Mutating a nanobody against the chaperone SecB

The starting design is a 126-residue nanobody that lays its CDR3 loop along a strand of SecB, a protein-export chaperone from Clostridium. The structures here are predictions, and every outcome is inferred from them without any measurement.

Target sequence: MSSTSIDKKIYSNLIDGLKIQNIYLNDLKLTNVNREIKGNSLSVKLDCKLDKIRNIKEKDGILEVFPNFSIQAFSDEDVLQVAFNIDIQFYIRYNIKNLADFEKIYIDTFINQNIPLNIWPYLREIISSLSTRIGFPALVIDPFTIKR

Starting nanobody: QVQLQESGGGLVQAGGSLRLSCAASGNISSIKHMGWYRQAPGKERELVASIKRDGSANYADSVKGRFTISRDNAKNTVYLQMNSLKPEDTAVYYCAALPRRRGPNTVVDGDLFQYWGQGTQVTVSS

Modelled complex:
């Protein structure tokens, strides 16, 4: 019927056969640190650019993805001024049982919904630790919620 | 919940002036900043001015010296006085509000300002 509709039982089977093999940091840029910013309160804009670069070895049940996140921190006192930027790319390797049996719509759904969920704790830690290392308050991003 | 209503847009000749108004209603005590964005055809929305509750204002470089943001706290209304208007100022102007938040102020895949008006058209003819 609808091409955007998925069978929840089929999706549950994908998740049941899922293992995360690796989560690695692949690229990191911290730029535009502004030492003239006054005040310690920050507002953060986080853009999730789920990287469509993927390597799928269906016979081996392997899915590799490179999600990208762009973080802009702004002074709450001067919301037109950037305090710093962080750009982060992760590498994630999944093993998915019977990967070749799933239609593309299930793989795309997994990428858009589960990959951010899996990576969020790592993203949170890196943002917080980098923020304090450069002399700003620790930034702790909110829990991830599924978009749509 | 905060509702924002813009007014004052219209057609004006280059060099002219317009004054936009934005009336806020609802849970207005939660608002930390108010501001004006604009979006020209085919361009991304940009923040041009913001104002705190205490009246402190900030401006984008493109409008400094020509635009003035102000507020009337008794009326819960924010104004944008636009002087020396240029054709490149033609855009839909949006009033926006940034609420005070508990905990980290993080926006995912969105704009920092959370509440938006419906927009008012400003057209500056040459």
């Amino acid at each position: 019927m609808s091409s955007t509709s998925i069978d929840k039982k089929i999706y549950s089977n994908l998740i049941d056969g899922l293992k995360i093999q690796n989560i690695y940091l692949n690229d990191l840029k911290l730029t535009n640190v502004n030492r003239e910013i006054k005040g310690n309160s920050l507002s953060v804009k986080l853009d999730c650019k789920l990287d469509k670069i993927r390597n799928i070895k269906e016979k081996d049940g392997i899915l590799e993805v490179f999600p990208n996140f762009s973080i802009q921190a702004f002074s709450d006192e001067d919301v037109l001024q950037v305090a710093f930027n962080i750009d982060i790319q992760f590498y994630i390797r999944y093993n998915i049982k019977n990967l070749a049996d799933f239609e593309k719509i299930y793989i795309d759904t997994f990428i858009n919904q589960n990959i951010p969920l899996n990576i969020w704790p790592y993203l949170r830690e890196i943002i917080s630790s980098l923020s304090t290392r450069i002399g700003f308050p620790a930034l702790v991003i909110d829990p991830f919620t599924i978009k749509r | 919940q905060v509702q924002l209503q813009e007014s004052g847009g219209g057609l004006v000749q280059a060099g002219g002036s317009l004054r936009l108004s934005c009336a806020a209603s609802g849970n207005i005590s939660s608002i930390k900043h108010m501001g004006w964005y604009r979006q020209a055809p085919g361009k991304e929305r940009e923040l041009v001015a913001s104002i705190k509750r205490d009246g402190s204002a900030n401006y984008a470089d493109s409008v400094k010296g020509r635009f003035t943001i102000s507020r009337d706290n008794a009326k819960n209304t924010v104004y944008l006085q636009m002087n020396s208007l240029k054709p490149e100022d033609t855009a839909v102007y949006y009033c926006a509000a940034l609420p005070r938040r508990r905990g980290p102020n993080t926006v995912v895949d969105g704009d920092l300002f959370q509440y938006w008006g419906q927009g008012t058209q400003v057209t500056v003819s040459s």

Residues are numbered sequentially along each chain, not by an antibody scheme. In CDR3, N105, V107 and D109 make backbone hydrogen bonds with target V44 and L46, while L112 rests against target S43, K45 and F74. A second patch centers on an acidic target loop. There, binder K32 in CDR1 and K52 in CDR2 form salt bridges with target D76 and E77, respectively, and binder N58 hydrogen-bonds to target D78. Binder F113 and L47 cover the adjoining target V79 and L80.

Round 1 pairs H33G in CDR1 with D109S in CDR3, and is predicted to destabilize the complex severely. In the starting design, H33 hydrogen-bonds to the backbone of target D76, while D109 bonds to the backbone of target L46 and C48 and forms a salt bridge with target K147. The variant cannot be placed reliably. Both patches change at once, so neither mutation can be blamed alone.

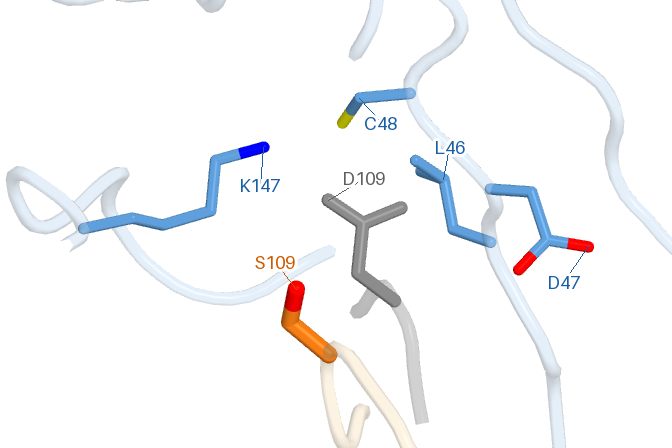
D109S is laid onto the earlier pose, with the old side chain gray, the new one orange, and target L46, D47, C48 and K147 blue. Only one of the repeated predictions is pictured each time, with dashes for its possible hydrogen bonds; the text goes by what most predictions agree on, which may be fewer bonds.

Round 2 tries L112Y in CDR3, which comes out far behind the starting design in the prediction. Leucine fits against target S43, K45 and F74, whereas the tyrosine variant has no dependable docking arrangement. A larger, rigid ring with a polar tip may not fit that surface.

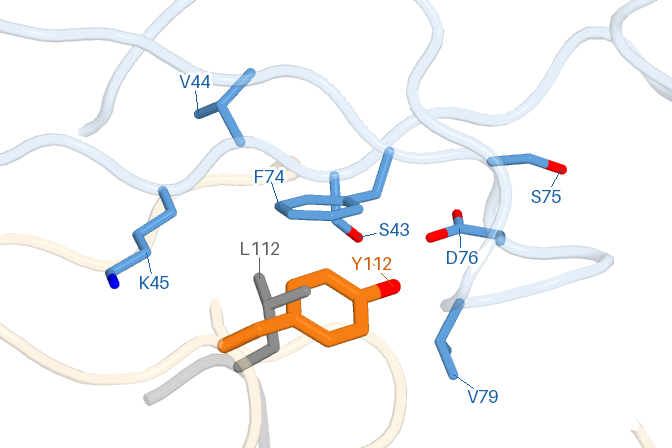
L112Y is shown with target S43, V44, K45 and F74.

Round 3 tests L112P at the same position, and it is predicted to be very harmful. Again, no trustworthy placement emerges. Proline has less reach toward target F74 and restricts the backbone. With tyrosine also faring badly, the site seems to need something close to leucine's size and shape.

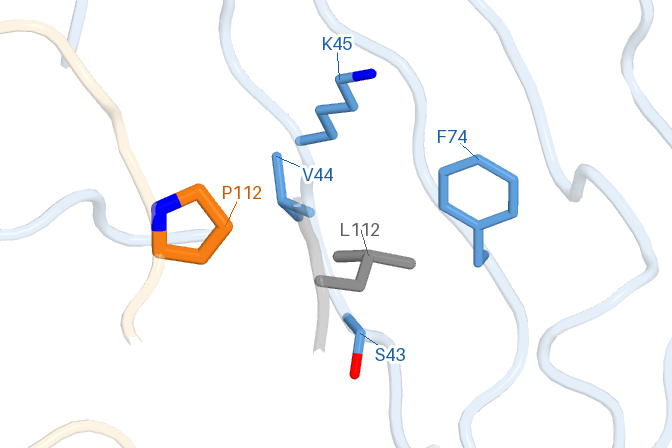
L112P is laid onto the earlier pose beside target S43, V44, K45 and F74.

Round 4 makes D109L in CDR3, which is predicted to stabilize the complex and becomes the current lead. Aspartate had its hydrogen bonds and salt bridge, but sat close to the like charge of target D47. Leucine gives these up and leans on target L46, so the benefit plausibly comes from exchanging repulsion for nonpolar contact. The loop also shifts: binder N105 leaves target V44 to bond with the backbone of target L42 and V140 and touch P137. One side chain can thus alter how its neighbors dock.

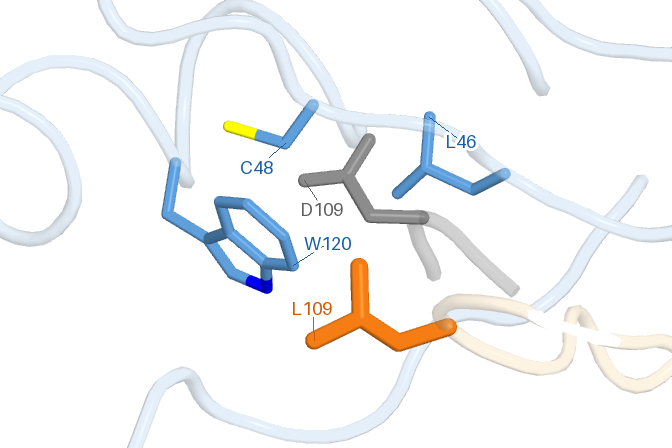
D109L is shown near target L46, C48 and W120, with the old binder laid onto the new pose.

Round 5 adds G110R in CDR3, and the variant falls behind the current lead in the prediction. Arginine keeps glycine's backbone hydrogen bond with target L46 but adds no contact. Meanwhile, binder N105 loses its bond with target V140, and binder V107 loses its packing against target L139 and V140. Making room for a side chain may pull the loop out of position.

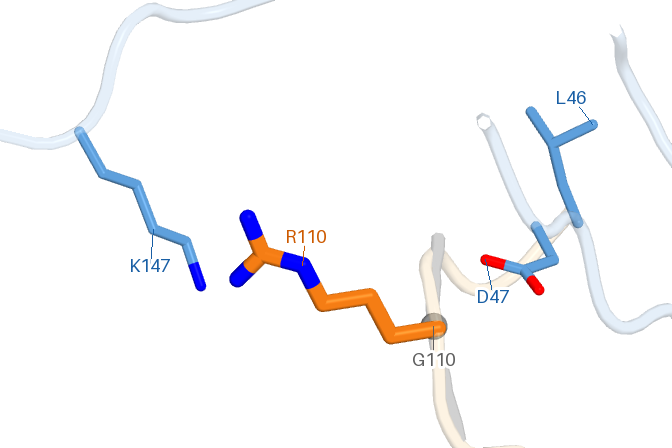
G110R is shown with target L46, D47 and K147.

Round 6 introduces V107K in CDR3 and is predicted to be strongly destabilizing. In the current lead, valine nestles among target V44, L46, L139, V140 and I141 and shares a backbone hydrogen bond with V140. The lysine variant finds no convincing position, probably because burying a charge in this hydrophobic patch is costly.

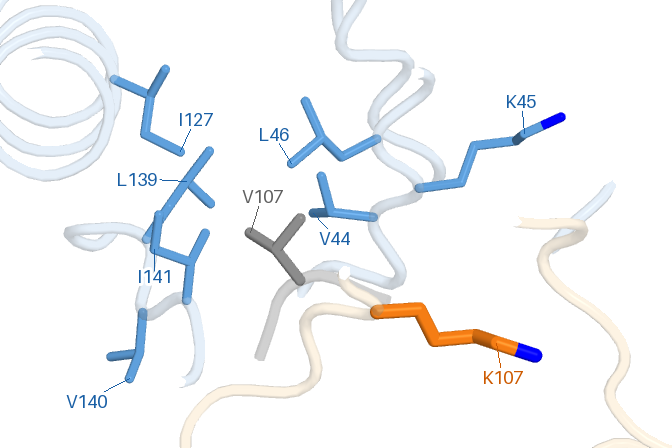
V107K is laid onto the earlier pose among target V44, L46, L139, V140 and I141.

In round 7, the CDR1 mutation K32L comes out far behind in the prediction. Lysine forms a salt bridge with target D76 that leucine cannot make, and the variant's placement is uncertain. This suggests that the charge pair helps anchor the nanobody on the acidic loop.

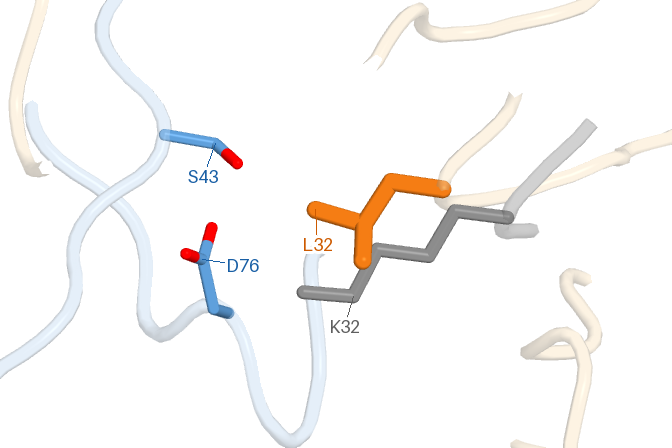
K32L is shown with target S43 and D76.

Round 8 tries L109M in CDR3, which is predicted to be harmless but brings no gain. Leucine touches target L46, while methionine touches target W120 instead. One hydrophobic contact appears to substitute for the other, and the current lead keeps L109.

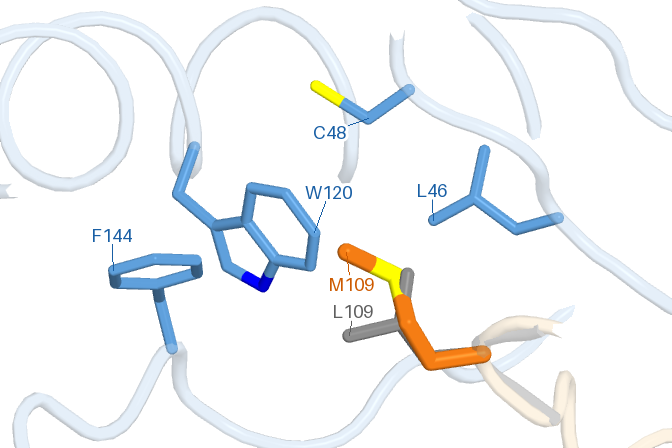
L109M is shown with target L46, C48, W120 and F144.

Round 9 places N58K in CDR2, with a large destabilizing effect in the prediction. Asparagine hydrogen-bonds to target K38 and lies against target D78, and the lysine variant cannot be docked with confidence. A positive charge might seem suited to the acidic loop, but repulsion from target K38, or the extra length, could outweigh that attraction.

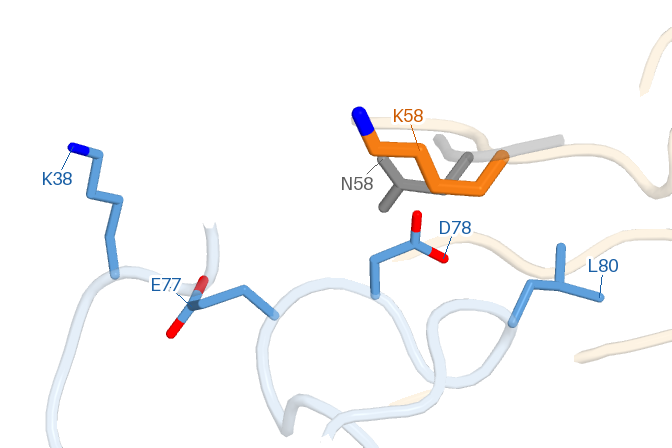
N58K is shown with target K38, E77, D78 and L80.

Round 10 combines M34I in CDR1 with L98M in CDR3, and the pair comes out ahead in the prediction. Position 34 has no consistent target contact before or after. L98 only grazes target S43 and V79, whereas M98 settles against V79. Elsewhere, binder D111 gains a salt bridge with target K45, binder K32 packs against target D76, and binder N58 bonds to the backbone of target E77, although binder L112 loses contact with target V79. Flexible methionine may fit this surface better, but the two mutations are not tested separately. Both pass into the current lead.

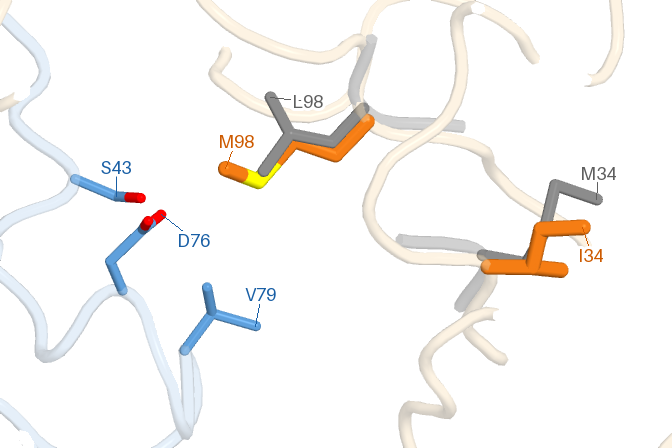
L98M and M34I are shown with target S43, D76 and V79.

Round 11 tests G110Q in CDR3, which is predicted to be harmful. Glycine's backbone hydrogen bond with target L46 disappears, and glutamine merely brushes target K45 and L46. Binder N105 and L109 gain contacts with target L139 and W120, but binder N58 loses its bond to target E77, and binder R102 its salt bridge with target D142. Arginine and glutamine both disturb contacts elsewhere, suggesting that the loop relies on glycine's small size or flexibility.

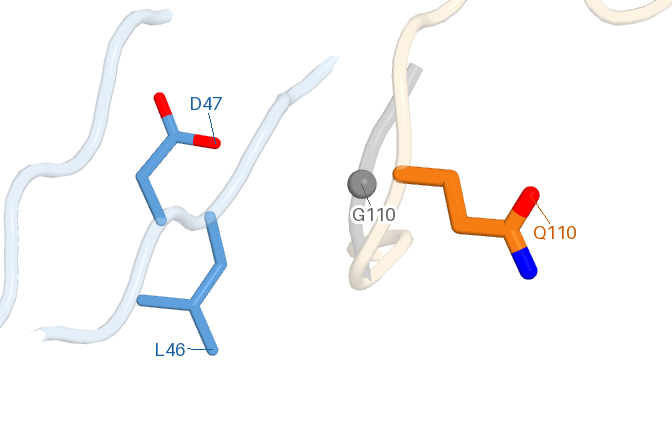
G110Q is shown with target L46 and D47.

Round 12 makes G103R in CDR3, and it is predicted to be helpful. Glycine has no lasting contact here, while arginine forms a salt bridge with target D142, taking over from binder R102. Binder K32 gains a salt bridge with target E77, and binder N58 loses its hydrogen bonds to target K38 and E77. Position 103 may offer a better approach to target D142 than its neighbor does. R103 joins the current lead.

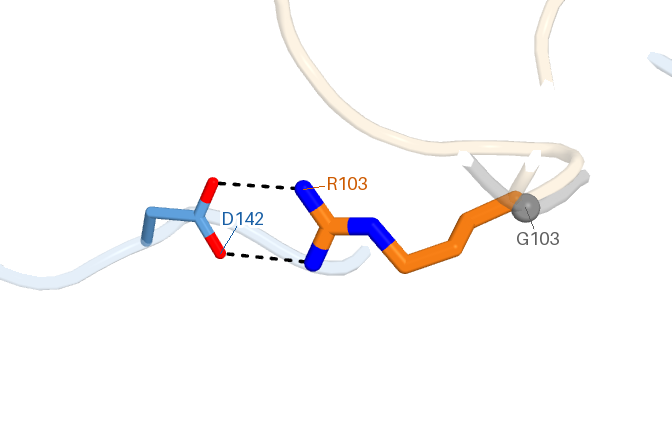
G103R is shown with target D142.

In round 13, S50K in CDR2 is predicted to destabilize the complex. Serine lightly touches target V79 and L80, whereas lysine bonds to the backbone of target E77 and lies against D78. These added contacts do not explain the setback, though a long, charged side chain may be hard to accommodate here.

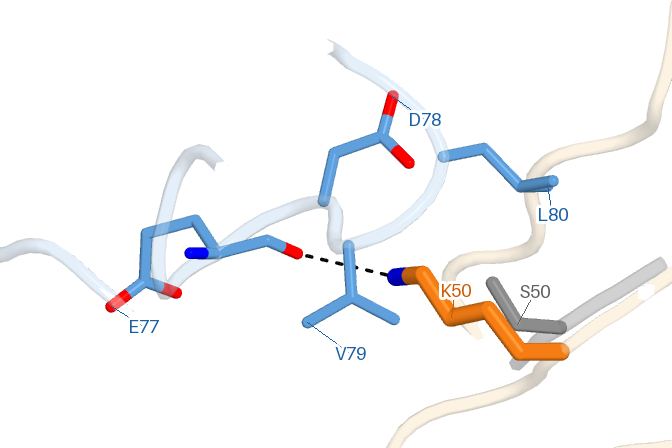
S50K is shown with target E77, D78, V79 and L80.

Round 14 tries T106N in CDR3, which comes out behind in the prediction. Both residues only skim target V44 and V140, and asparagine also brushes target D142, so the contacts offer little explanation. Threonine's branched side chain may better support an extended backbone.

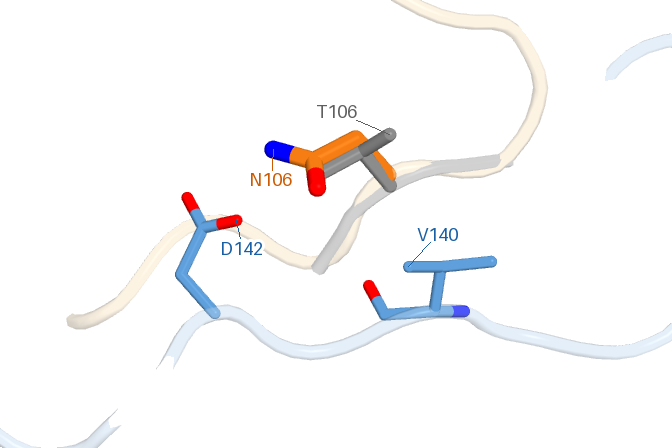
T106N is shown with target V140 and D142.

Round 15 introduces N105W in CDR3, a mutation predicted to be harmful. Tryptophan keeps the backbone bond with target V140 and the contact with P137, and spreads over target N40, S41, L42 and L139. However, it loses asparagine's hydrogen bond to the backbone of target L42. That well-placed polar bond may be worth more than the added surface.

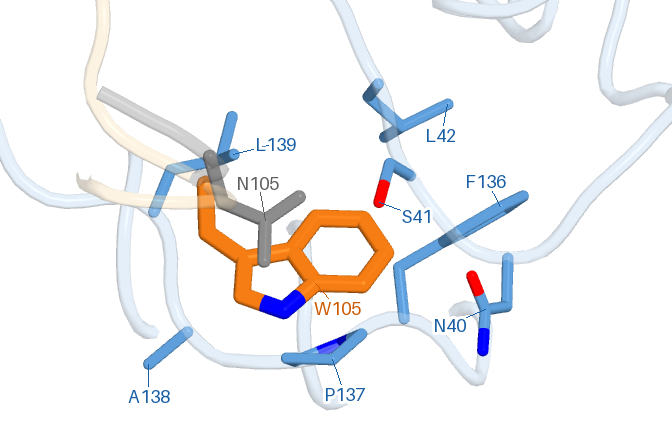
N105W is shown with target N40, S41, L42, P137 and L139.

Round 16 combines S50L in CDR2 with R103H in CDR3, and together they fall behind the current lead in the prediction. Leucine makes firmer contact with target V79 than serine does, but histidine, shorter and mostly neutral, loses the salt bridge with target D142. Binder K32 and K52 also lose their salt bridges with target E77, and binder H33 loses contact with target V79. Crowding at position 50, the lost charge at 103, or both could be responsible.

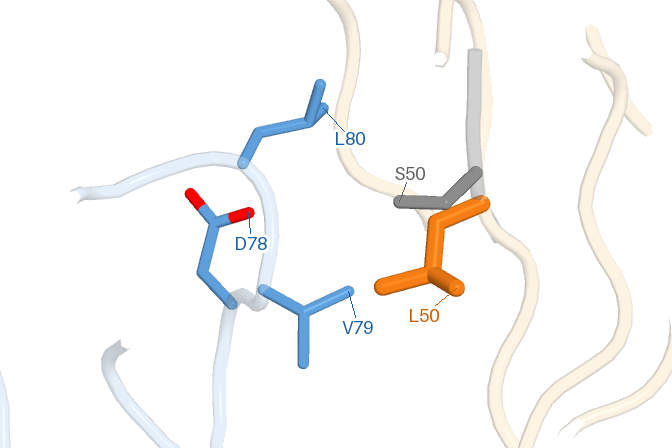
S50L is shown with target D78, V79 and L80.

The best design overall is the lead from round 12, carrying M34I, L98M, G103R and D109L. It comes out far ahead of the starting design in the prediction, although confidence in its modelled interface is only moderate.

Final nanobody: QVQLQESGGGLVQAGGSLRLSCAASGNISSIKHIGWYRQAPGKERELVASIKRDGSANYADSVKGRFTISRDNAKNTVYLQMNSLKPEDTAVYYCAAMPRRRRPNTVVLGDLFQYWGQGTQVTVSS

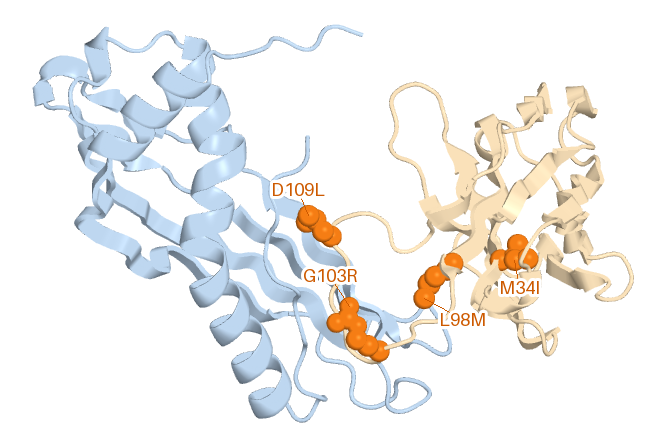
The whole final complex is shown with the target pale blue, the binder pale orange, and the side chains that differ from the start as orange spheres.

Against this target, the predictions favor a CDR3 that pairs its backbone with two stretches of SecB: binder V108 and G110 with the strand carrying target V44 and L46, and binder N105 and V107 with target V140. Nonpolar side chains support that pairing, with valine at binder position 107 in the hydrophobic patch, leucine at 112 against target F74, and leucine or methionine at 109. Around them, binder N105 bonds to the backbone of target L42, while binder R103 and D111 complement target D142 and K45.

At the acidic loop, the favored design sets binder K32 and K52 opposite target D76 and E77, keeps neutral N58 beside target D78, and surrounds target V79 with binder H33, L47, M98 and F113. The evidence for M98 comes only in combination with I34.

The predictions disfavor lysine at binder positions 58 and 107, removing the charge at 32, and tyrosine or proline at 112. They also favor keeping threonine at 106 and avoiding extra bulk at 50, 105 and 110, even where a larger side chain touches more of the target.